# Editing an antibody Fv against zebrafish IGFBP-2A

The starting design is an antibody Fv modelled against the N-terminal domain of insulin-like growth factor-binding protein 2-A from Danio rerio. It sits across a target loop and the neighbouring strands, held mainly by its heavy chain. All structures and binding effects described here are predicted from computer-generated interfaces, and none is measured.

Target sequence: MVFRCPSCTAERQAACPMLTETCGEIVREPGCGCCPVCARQEGEQCGVYTPRCSSGLRCYPKPDSELPLELLVQGLGRCGRK

Starting design: VH: QVELVQSGAEVKKPGESLKISCKGSGYTFTNHYIGWVRQAPGKGLEWMGIILPFNSVARYSPSFQGQVTISADKSISTAYLQWSSLKASDTAMYYCARGGDYRPLRFFGYWGQGTLVTVSS VL: DIALTQPASVSGSPGQSITISCTGTSSDPGYYIVFSWYQQHPGKAPKLMIYEDSKRPSGVSNRFSGSKSGNTASLTISGLQAEDEADYYCSSFDDSSNTFVFGGGTKLTVL

Modelled complex:
């Protein structure tokens, strides 16, 4: 079994919605998506299924959490400086 | 200091190809749409299309779909407008423009100086 | 689809206030149009004067103000000066088609 995302063909990319919001850094949507989205900024919620944090930031679960991976799967991390 | 610098004026004959350029500086080129706007002599502004250099996806006004190609080379922070076969009706001033700092796509906050293209027999 | 209609010309004397209108129509009857305004002197690139209906970019004189009632926008220039003689364009982004639309332009003459 091979885990592969479908290619981001020109057709798939052309179907993407345009960005109309303020966007400090553009990144590709998470997973197999092809569309441009805004990276999460410092203090914003983040997790496994959200857009990645801006360059220089990392998605952290709550400090001292007993279940840090579950928080990130639930999108309950926060973008913070490394 | 955001700046858009366009290539120089062109004098061409019908049927010739042409590619004009717009170089962006003073900002992160891949983070902003670049649009192309046409102005025929004595006429108003017409939006031709836009491109997002991040993924090189261009979108066109219905009036210009299939008539021109919009492209970008992010390695040199440059967008392009290209014709494969010019017509006399392509005689116009062509502007490139970038979205504003607050809303990247709802209006054009920064403009190039324009490239005059003259197409005549 | 959005269409923007402007008068072809307006005129005023130095020191007066003038208003340039822009009426938007949309094929989607609940659609609220958000306007921008550009000034263009002969031989020069357009300059953004108003965005989001009434906001002024840094460096634009407060003599220029924008307003909107329904889907009709107004650009008001107070204390008219000779340098204000230019073409003025309203514009909007049509979210339904992801296209930019310009009005036909209004030539302002200062007499």
């Amino acid at each position: 079994m091979v885990f592969r995302c479908p290619s981001c063909t020109a057709e798939r990319q052309a179907a993407c919605p345009m960005l109309t919001e303020t966007c400090g850094e553009i990144v590709r949507e998470p997973g197999c998506g092809c569309c441009p989205v805004c990276a999460r900024q410092e203090g914003e919620q983040c997790g496994v299924y959200t857009p990645r944090c801006s360059s220089g930031l990392r998605c952290y679960p709550k400090p001292d959490s007993e279940l840090p991976l579950e928080l990130l799967v639930q999108g309950l991390g926060r973008c913070g400086r490394k | 200091q955001v700046e858009l610098v366009q290539s120089g004026a062109e004098v061409k004959k019908p049927g010739e190809s042409l590619k004009i350029s717009c170089k962006g500086s003073g900002y992160t080129f891949t983070n902003h749409y670049i649009g192309w706007v046409r102005q025929a002599p004595g006429k108003g502004l017409e939006w031709m299309g836009i491109i997002l250099p991040f993924n090189s996806v261009a979108r066109y006004s219905p009036s210009f779909q299939g008539q021109v190609t919009i492209s970008a080379d992010k390695s040199i922070s440059t967008a392009y407008l290209q014709w494969s076969s010019l017509k006399a009706s392509d005689t116009a001033m062509y502007y490139c423009a970038r979205g504003g700092d607050y809303r990247p796509l709802r209006f054009f906050g920064y403009w190039g100086q324009g490239t005059l293209v003259t197409v005549s027999s | 689809d959005i269409a923007l209609t402007q008068p072809a010309s307006v005129s005023g004397s130095p020191g007066q206030s003038i208003t340039i209108s822009c009426t938007g129509t949309s094929s989607d009857p609940g659609y609220y149009i958000v306007f921008s305004w550009y000034q263009q002197h002969p031989g020069k690139a357009p300059k953004l004067m108003i965005y989001e209906d009434s906001k002024r970019p840094s460096g634009v004189s407060n003599r220029f103000s924008g307003s909107k009632s329904g889907n009709t926008a107004s650009l008001t220039i107070s204390g008219l000066q000779a340098e204000d003689e230019a073409d003025y364009y309203c514009s909007s982004f049509d979210d339904s088609s992801n296209t930019f639309v310009f009005g036909g332009g209004t030539k302002l003459t200062v007499l």

Numbering is sequential along each chain and follows no antibody scheme. Target Met18 lies among heavy-chain Tyr33, Ile50, Arg59 and Leu105 and light-chain Phe93 and Asn98. In CDR-H2, heavy-chain Leu52 and Phe54 cover the strand surface around target Ile26 and Pro36. CDR-H3 follows the target loop as far as Thr22, while heavy-chain Asn31, Tyr33 and Arg59 form hydrogen bonds with the target backbone. Each variant is compared with the baseline, the best design up to that point.

## Light-chain aspartate 95 to serine

With light-chain aspartate 95 changed to serine, the predicted interaction keeps about the strength of the baseline. The CDR-L3 aspartate only grazes target Thr20, and serine has no consistent contact. The negative charge seems to matter little here, and the edit is not kept.

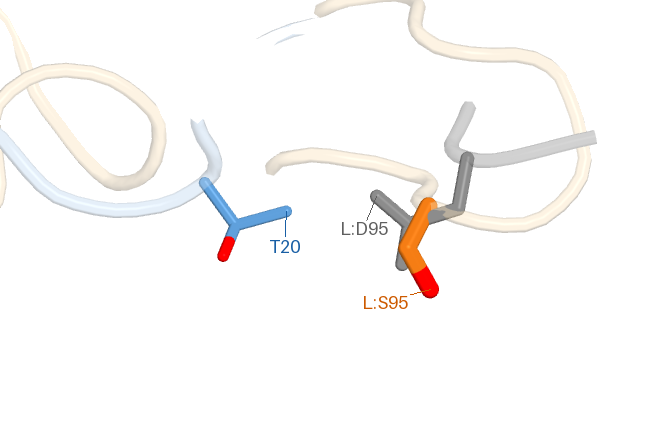
Light-chain aspartate 95 (gray) to serine (orange), with target Thr20 (blue). Here and below, any dashes link polar atoms that lie close in one sampled model; a bond that most other predictions lack is treated as absent in the text.

## Heavy-chain valine 57 to tyrosine

In the model, changing heavy-chain valine 57 to tyrosine renders the binder less sticky toward the target. This CDR-H2 valine rests against Gln13 in a target helix. The variant cannot be placed reliably, so crowding by the larger ring is only a possible explanation. Valine stays.

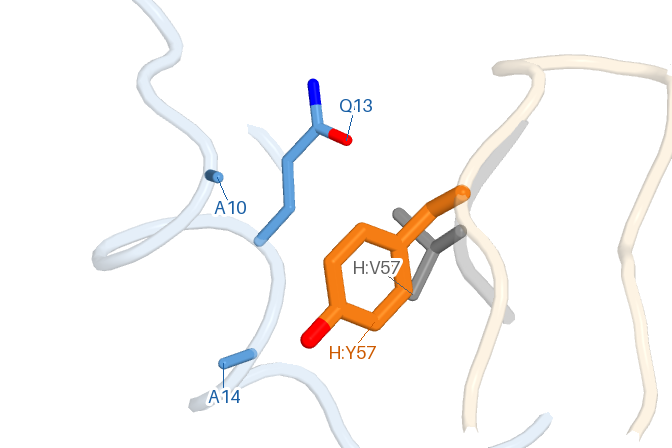
Heavy-chain valine 57 to tyrosine, with target Ala10, Gln13 and Ala14.

## Heavy-chain phenylalanine 54 to leucine

The binder with heavy-chain phenylalanine 54 changed to leucine is a far weaker predicted hit than the baseline. Phenylalanine spans target Ile26, Val27, Arg28 and Pro36, whereas the variant has no dependable binding geometry. Since leucine is also hydrophobic, this surface probably calls for a broad, flat ring. The edit is dropped.

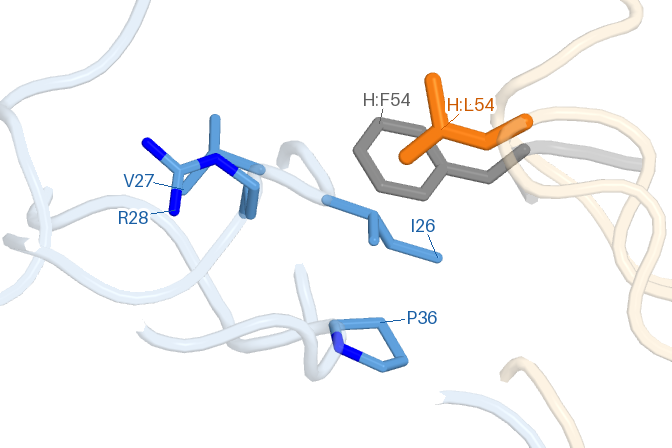
Heavy-chain phenylalanine 54 to leucine, with target Ile26, Val27, Arg28 and Pro36.

## Heavy-chain proline 104 to histidine

Set against the baseline, the heavy-chain proline 104 to histidine variant shows inferior computed binding. Proline lies against target Glu21, and its constrained backbone may help shape CDR-H3. Histidine's contacts remain uncertain, and proline is retained.

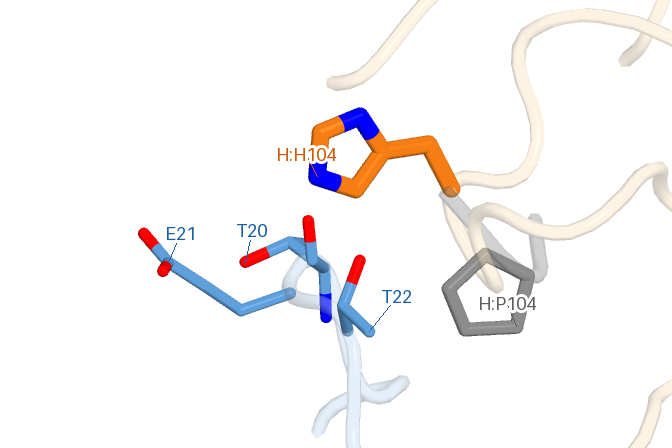
Heavy-chain proline 104 to histidine, with target Thr20, Glu21 and Thr22.

## Heavy-chain phenylalanine 54 to tryptophan

If heavy-chain phenylalanine 54 changes to tryptophan, the complex is expected to form more readily. Tryptophan preserves the packing against target Ile26, Val27, Arg28 and Pro36 and adds a hydrogen bond to the Ile26 backbone. Heavy-chain Asn31 meanwhile exchanges its own hydrogen bond to that residue for a packing contact. The indole offers a larger face and an NH donor, which plausibly suit a strand exposing both nonpolar side chains and polar backbone. This variant becomes the baseline.

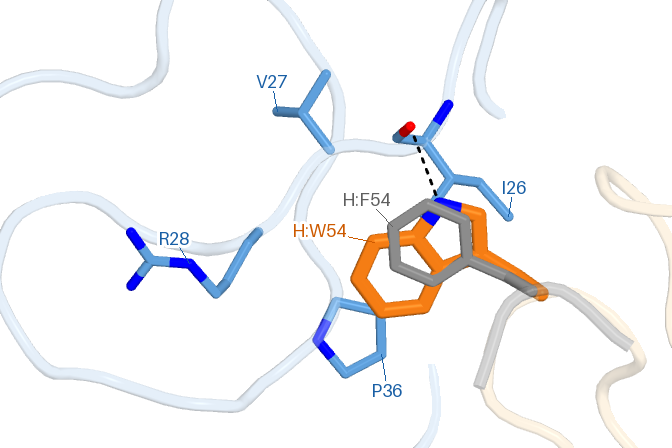
Heavy-chain phenylalanine 54 to tryptophan, with target Ile26, Val27, Arg28 and Pro36.

## Heavy-chain tyrosine 102 to lysine and arginine 103 to lysine, with light-chain tyrosine 31 to arginine

With lysines at heavy-chain positions 102 and 103 and arginine at light-chain position 31, predicted binding goes up. Heavy-chain Arg103 only skims target Thr20 and Thr22, whereas Lys103 lies against target Glu21 and forms a salt bridge with it. Heavy-chain position 102 loses a marginal contact with target Thr22, and light-chain position 31 has no regular partner before or after. Added positive charge may suit this acidic stretch of the target, but no single edit can be credited. All three carry forward.

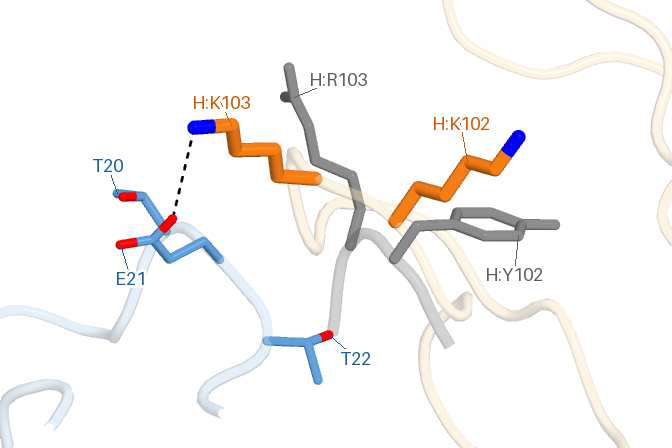
Heavy-chain arginine 103 to lysine and tyrosine 102 to lysine, with target Thr20, Glu21 and Thr22.

## Heavy-chain leucine 105 to asparagine

The modelled interaction of the heavy-chain leucine 105 to asparagine variant loses a great deal of strength. In the current baseline, leucine lies along target Thr20, Glu21 and Thr22, while the variant finds no convincing placement. The side chains are similar in size, which suggests that the polar amide is the difficulty. Leucine stays.

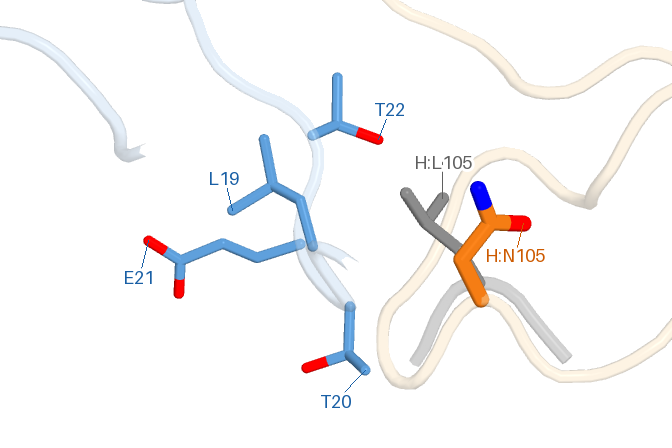
Heavy-chain leucine 105 to asparagine, with target Leu19 through Thr22.

## Heavy-chain leucine 105 to glycine

Changing heavy-chain leucine 105 to glycine is predicted to make the binder less sticky. Leucine's packing gives way to faint contact with target Leu19 and Thr20. Neighbouring CDR-H3 residues gain contacts, but heavy-chain Asn31 and Trp54 lose hydrogen bonds to the target backbone. Removing the side chain apparently disturbs the wider fit, though at less cost than asparagine, and the edit is dropped.

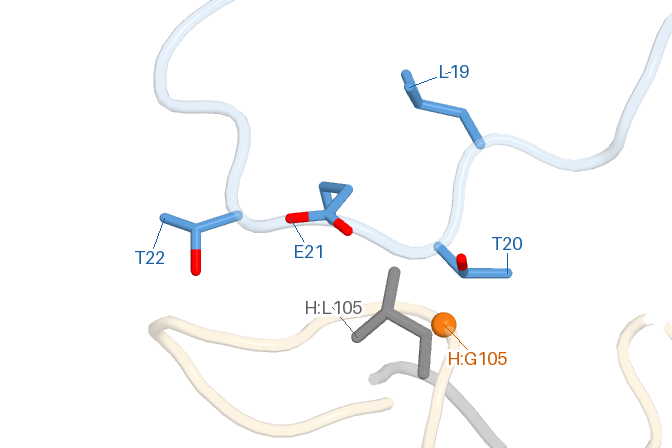
Heavy-chain leucine 105 to glycine, with target Leu19 through Thr22.

## Heavy-chain tyrosine 33 to tryptophan, lysine 103 to tyrosine and leucine 105 to alanine

The binder carrying heavy-chain Trp33, Tyr103 and Ala105 is a weaker predicted hit than the baseline. Tyr33 contacts target Met18 and Leu19 and hydrogen-bonds to the Leu19 backbone, whereas tryptophan moves both kinds of contact to target Thr20. Tyr103 trades the salt bridge for packing along target Thr22 to Gly24, and Ala105 replaces leucine's packing with a main-chain hydrogen bond to target Thr22. The new contacts seem not to repay those lost, although the edits' effects cannot be separated. None is kept.

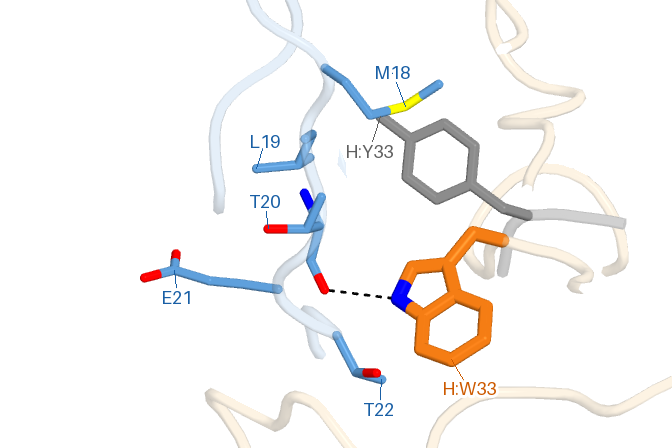
Heavy-chain tyrosine 33 to tryptophan, with target Met18 through Thr22.

## Heavy-chain tryptophan 54 to tyrosine

Compared with the baseline, the heavy-chain tryptophan 54 to tyrosine variant is about equal in computed binding. Tyrosine still covers target Ile26, Val27 and Pro36, and hydrogen-bonds to the backbone of Arg28 instead of Ile26. An aromatic ring with a hydrogen-bond donor thus appears to be the useful combination. Tryptophan remains in place.

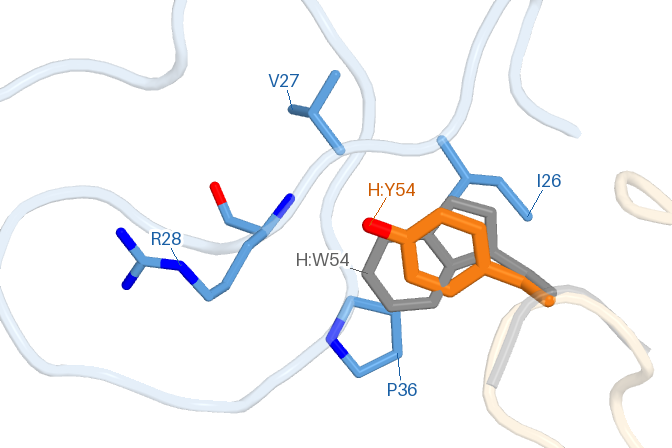
Heavy-chain tryptophan 54 to tyrosine, with target Ile26, Val27, Arg28 and Pro36.

## Heavy-chain lysine 103 to arginine

If heavy-chain lysine 103 reverts to arginine, the complex is expected to form about as readily. The salt bridge to target Glu21 gives way to glancing contacts, while heavy-chain Arg59 gains a hydrogen bond to the target Ala14 backbone and heavy-chain Pro104 meets target Thr22. The bridge alone is therefore unlikely to explain the earlier three-edit gain. Lysine is retained.

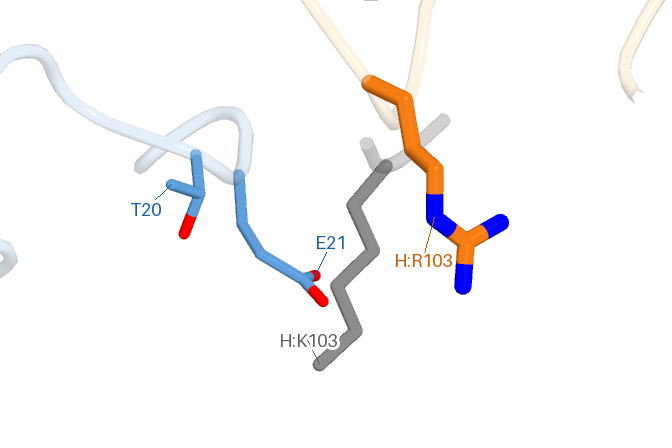
Heavy-chain lysine 103 to arginine, with target Thr20 and Glu21.

## Heavy-chain arginine 106 to histidine

With heavy-chain arginine 106 changed to histidine, predicted binding rises slightly. Arginine brushes target Thr20 and histidine has no persistent contact, but the backbone of heavy-chain Gly100 gains a hydrogen bond to target Thr22. The small benefit may come from how CDR-H3 settles. The edit joins the baseline.

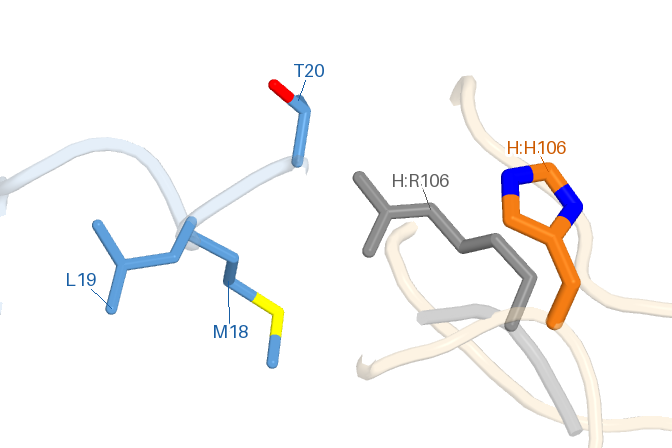
Heavy-chain arginine 106 to histidine, with target Met18, Leu19 and Thr20.

## Heavy-chain tyrosine 33 to tryptophan, lysine 102 to tyrosine and leucine 105 to proline

The modelled interaction of the variant with heavy-chain Trp33, Tyr102 and Pro105 loses much of the baseline's strength. In that baseline, heavy-chain Tyr33 holds target Met18 and Leu19, the Lys102 backbone hydrogen-bonds to target Thr22, and Leu105 now rests on target Met18. No reliable arrangement emerges for the variant. Proline could distort CDR-H3 or tryptophan could crowd the target loop, but neither cause is isolated. All three edits are discarded.

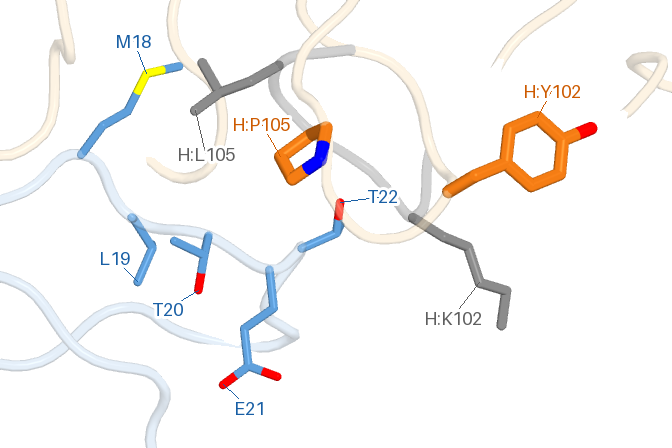
Heavy-chain leucine 105 to proline and lysine 102 to tyrosine, with target Met18 through Thr22.

## Light-chain serine 97 to threonine

Changing light-chain serine 97 to threonine leaves the modelled binder about as sticky as before. Neither CDR-L3 residue engages the target consistently. New contacts elsewhere, from heavy-chain Pro104 to target Leu19 and light-chain Phe93 to target Met18, bring no evident benefit, and serine stays.

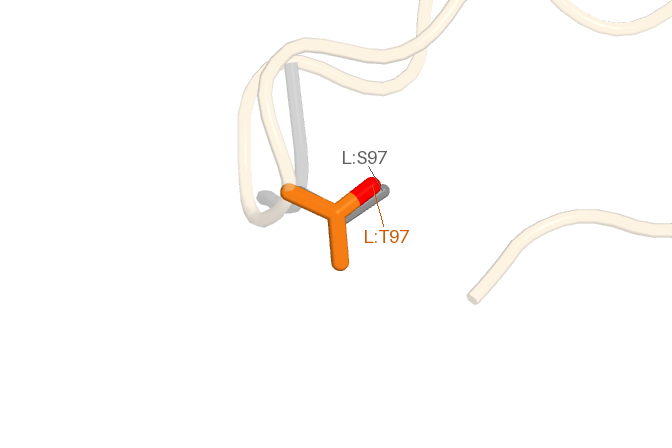
Light-chain serine 97 to threonine, with no target residue near enough to draw.

## Heavy-chain proline 104 to serine

The binder with heavy-chain proline 104 changed to serine is a much weaker predicted hit. Proline sits against target Thr20 and Glu21, and the variant's position on the target is uncertain. Because both small serine and larger histidine lose ground, proline's rigid, nonpolar ring probably matters more than size alone. Proline is kept.

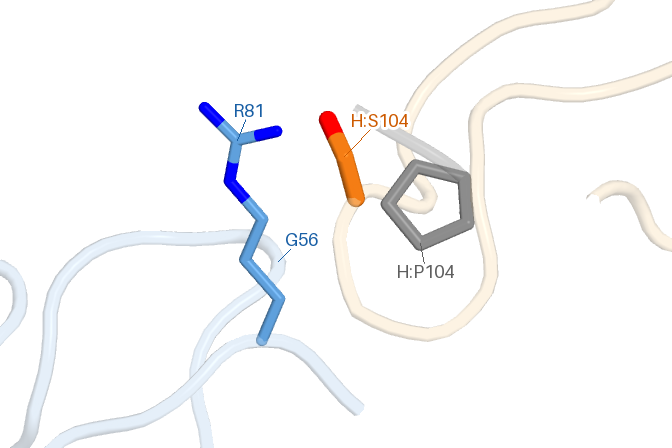
Heavy-chain proline 104 to serine, with the old binder overlaid on the new pose and target Gly56 and Arg81 drawn.

## Heavy-chain aspartate 101 to leucine

Set beside the baseline, the heavy-chain aspartate 101 to leucine variant has inferior computed binding. Both residues hydrogen-bond to target Thr22 through their backbone, and leucine adds packing against target Leu19, Glu21 and Thr22. Among other shifts, however, heavy-chain Gly100 and Lys102 each lose a backbone hydrogen bond to that threonine. The extra packing may come at the expense of the loop's fit, and aspartate stays.

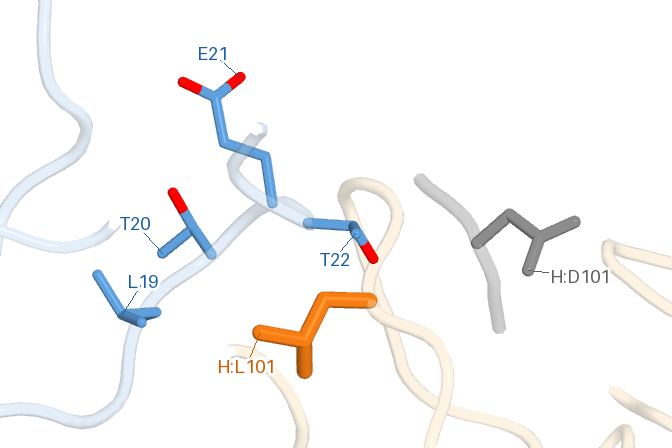
Heavy-chain aspartate 101 to leucine, with the old binder overlaid on the new pose and target Leu19 through Thr22 drawn.

## Heavy-chain threonine 30 to phenylalanine, asparagine 31 to valine and tyrosine 33 to tryptophan

If the heavy chain takes on Phe30, Val31 and Trp33, the complex is expected to form far less readily. In CDR-H1, Thr30 scarcely reaches target Ile26, but Asn31 hydrogen-bonds to the backbone of target Cys23 and Gly24, and Tyr33 to that of target Leu19. The variant yields no trustworthy contacts. Its more hydrophobic side chains may serve this exposed backbone poorly, though no one edit can be blamed. The baseline stands.

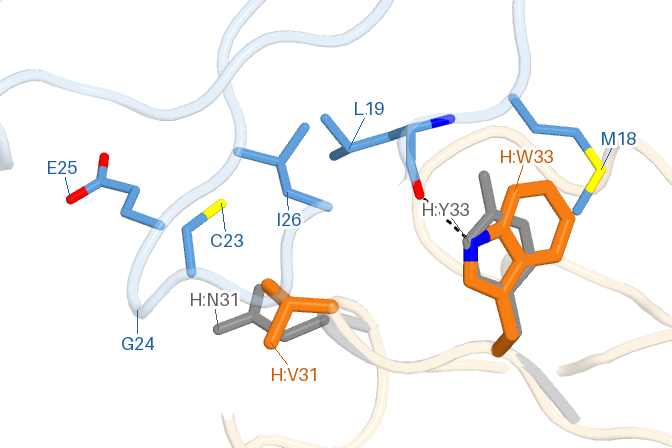
Heavy-chain asparagine 31 to valine and tyrosine 33 to tryptophan, with target Met18, Leu19 and Cys23 through Ile26.

## Heavy-chain phenylalanine 107 to histidine

With heavy-chain phenylalanine 107 changed to histidine, predicted binding goes up. Neither side chain at this CDR-H3 position touches the target consistently, so the contacts do not explain the gain. The edit is carried forward.

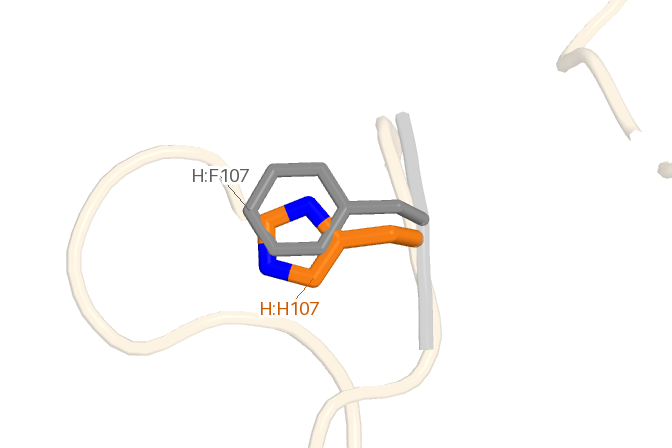
Heavy-chain phenylalanine 107 to histidine, with no target residue near enough to draw.

## The resulting design

The best design overall carries heavy-chain Trp54, Lys102, Lys103, His106 and His107, together with light-chain Arg31. Its predicted binding is far better than that of the starting design, and its interface is modelled with moderate confidence.

Final design: VH: QVELVQSGAEVKKPGESLKISCKGSGYTFTNHYIGWVRQAPGKGLEWMGIILPWNSVARYSPSFQGQVTISADKSISTAYLQWSSLKASDTAMYYCARGGDKKPLHHFGYWGQGTLVTVSS VL: DIALTQPASVSGSPGQSITISCTGTSSDPGRYIVFSWYQQHPGKAPKLMIYEDSKRPSGVSNRFSGSKSGNTASLTISGLQAEDEADYYCSSFDDSSNTFVFGGGTKLTVL

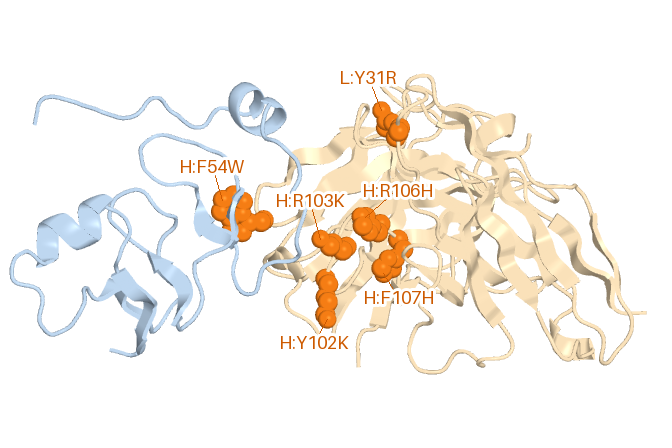
The whole final complex, with the target pale blue, the binder pale orange and side chains that differ from the start as orange spheres.

## What the predictions favor

On the target strand surface formed by Ile26, Val27, Arg28 and Pro36, the predictions favor an aromatic residue at heavy-chain position 54 that can also hydrogen-bond to backbone. Tryptophan and tyrosine serve about equally. Around target Met18, the favored design retains a largely hydrophobic enclosure that includes heavy-chain Tyr33, Ile50 and Leu105 and light-chain Phe93, while heavy-chain Asn31, Tyr33 and Arg59 supply hydrogen bonds to the target backbone.

Along target Thr20 to Thr22, the predictions favor a CDR-H3 that keeps heavy-chain Asp101, rigid Pro104 and nonpolar Leu105, with its backbone hydrogen-bonded to target Thr22. Lysine and arginine are both acceptable at heavy-chain position 103, near target Glu21. Histidine helps slightly at heavy-chain position 106 and more clearly at 107, apparently indirectly.

The heavy-chain edits to avoid are leucine at 54, tyrosine at 57, leucine at 101, histidine or serine at 104, and asparagine or glycine at 105. Tryptophan at heavy-chain position 33 also warrants caution, since every variant containing it is predicted to bind less well, although it is never tested alone.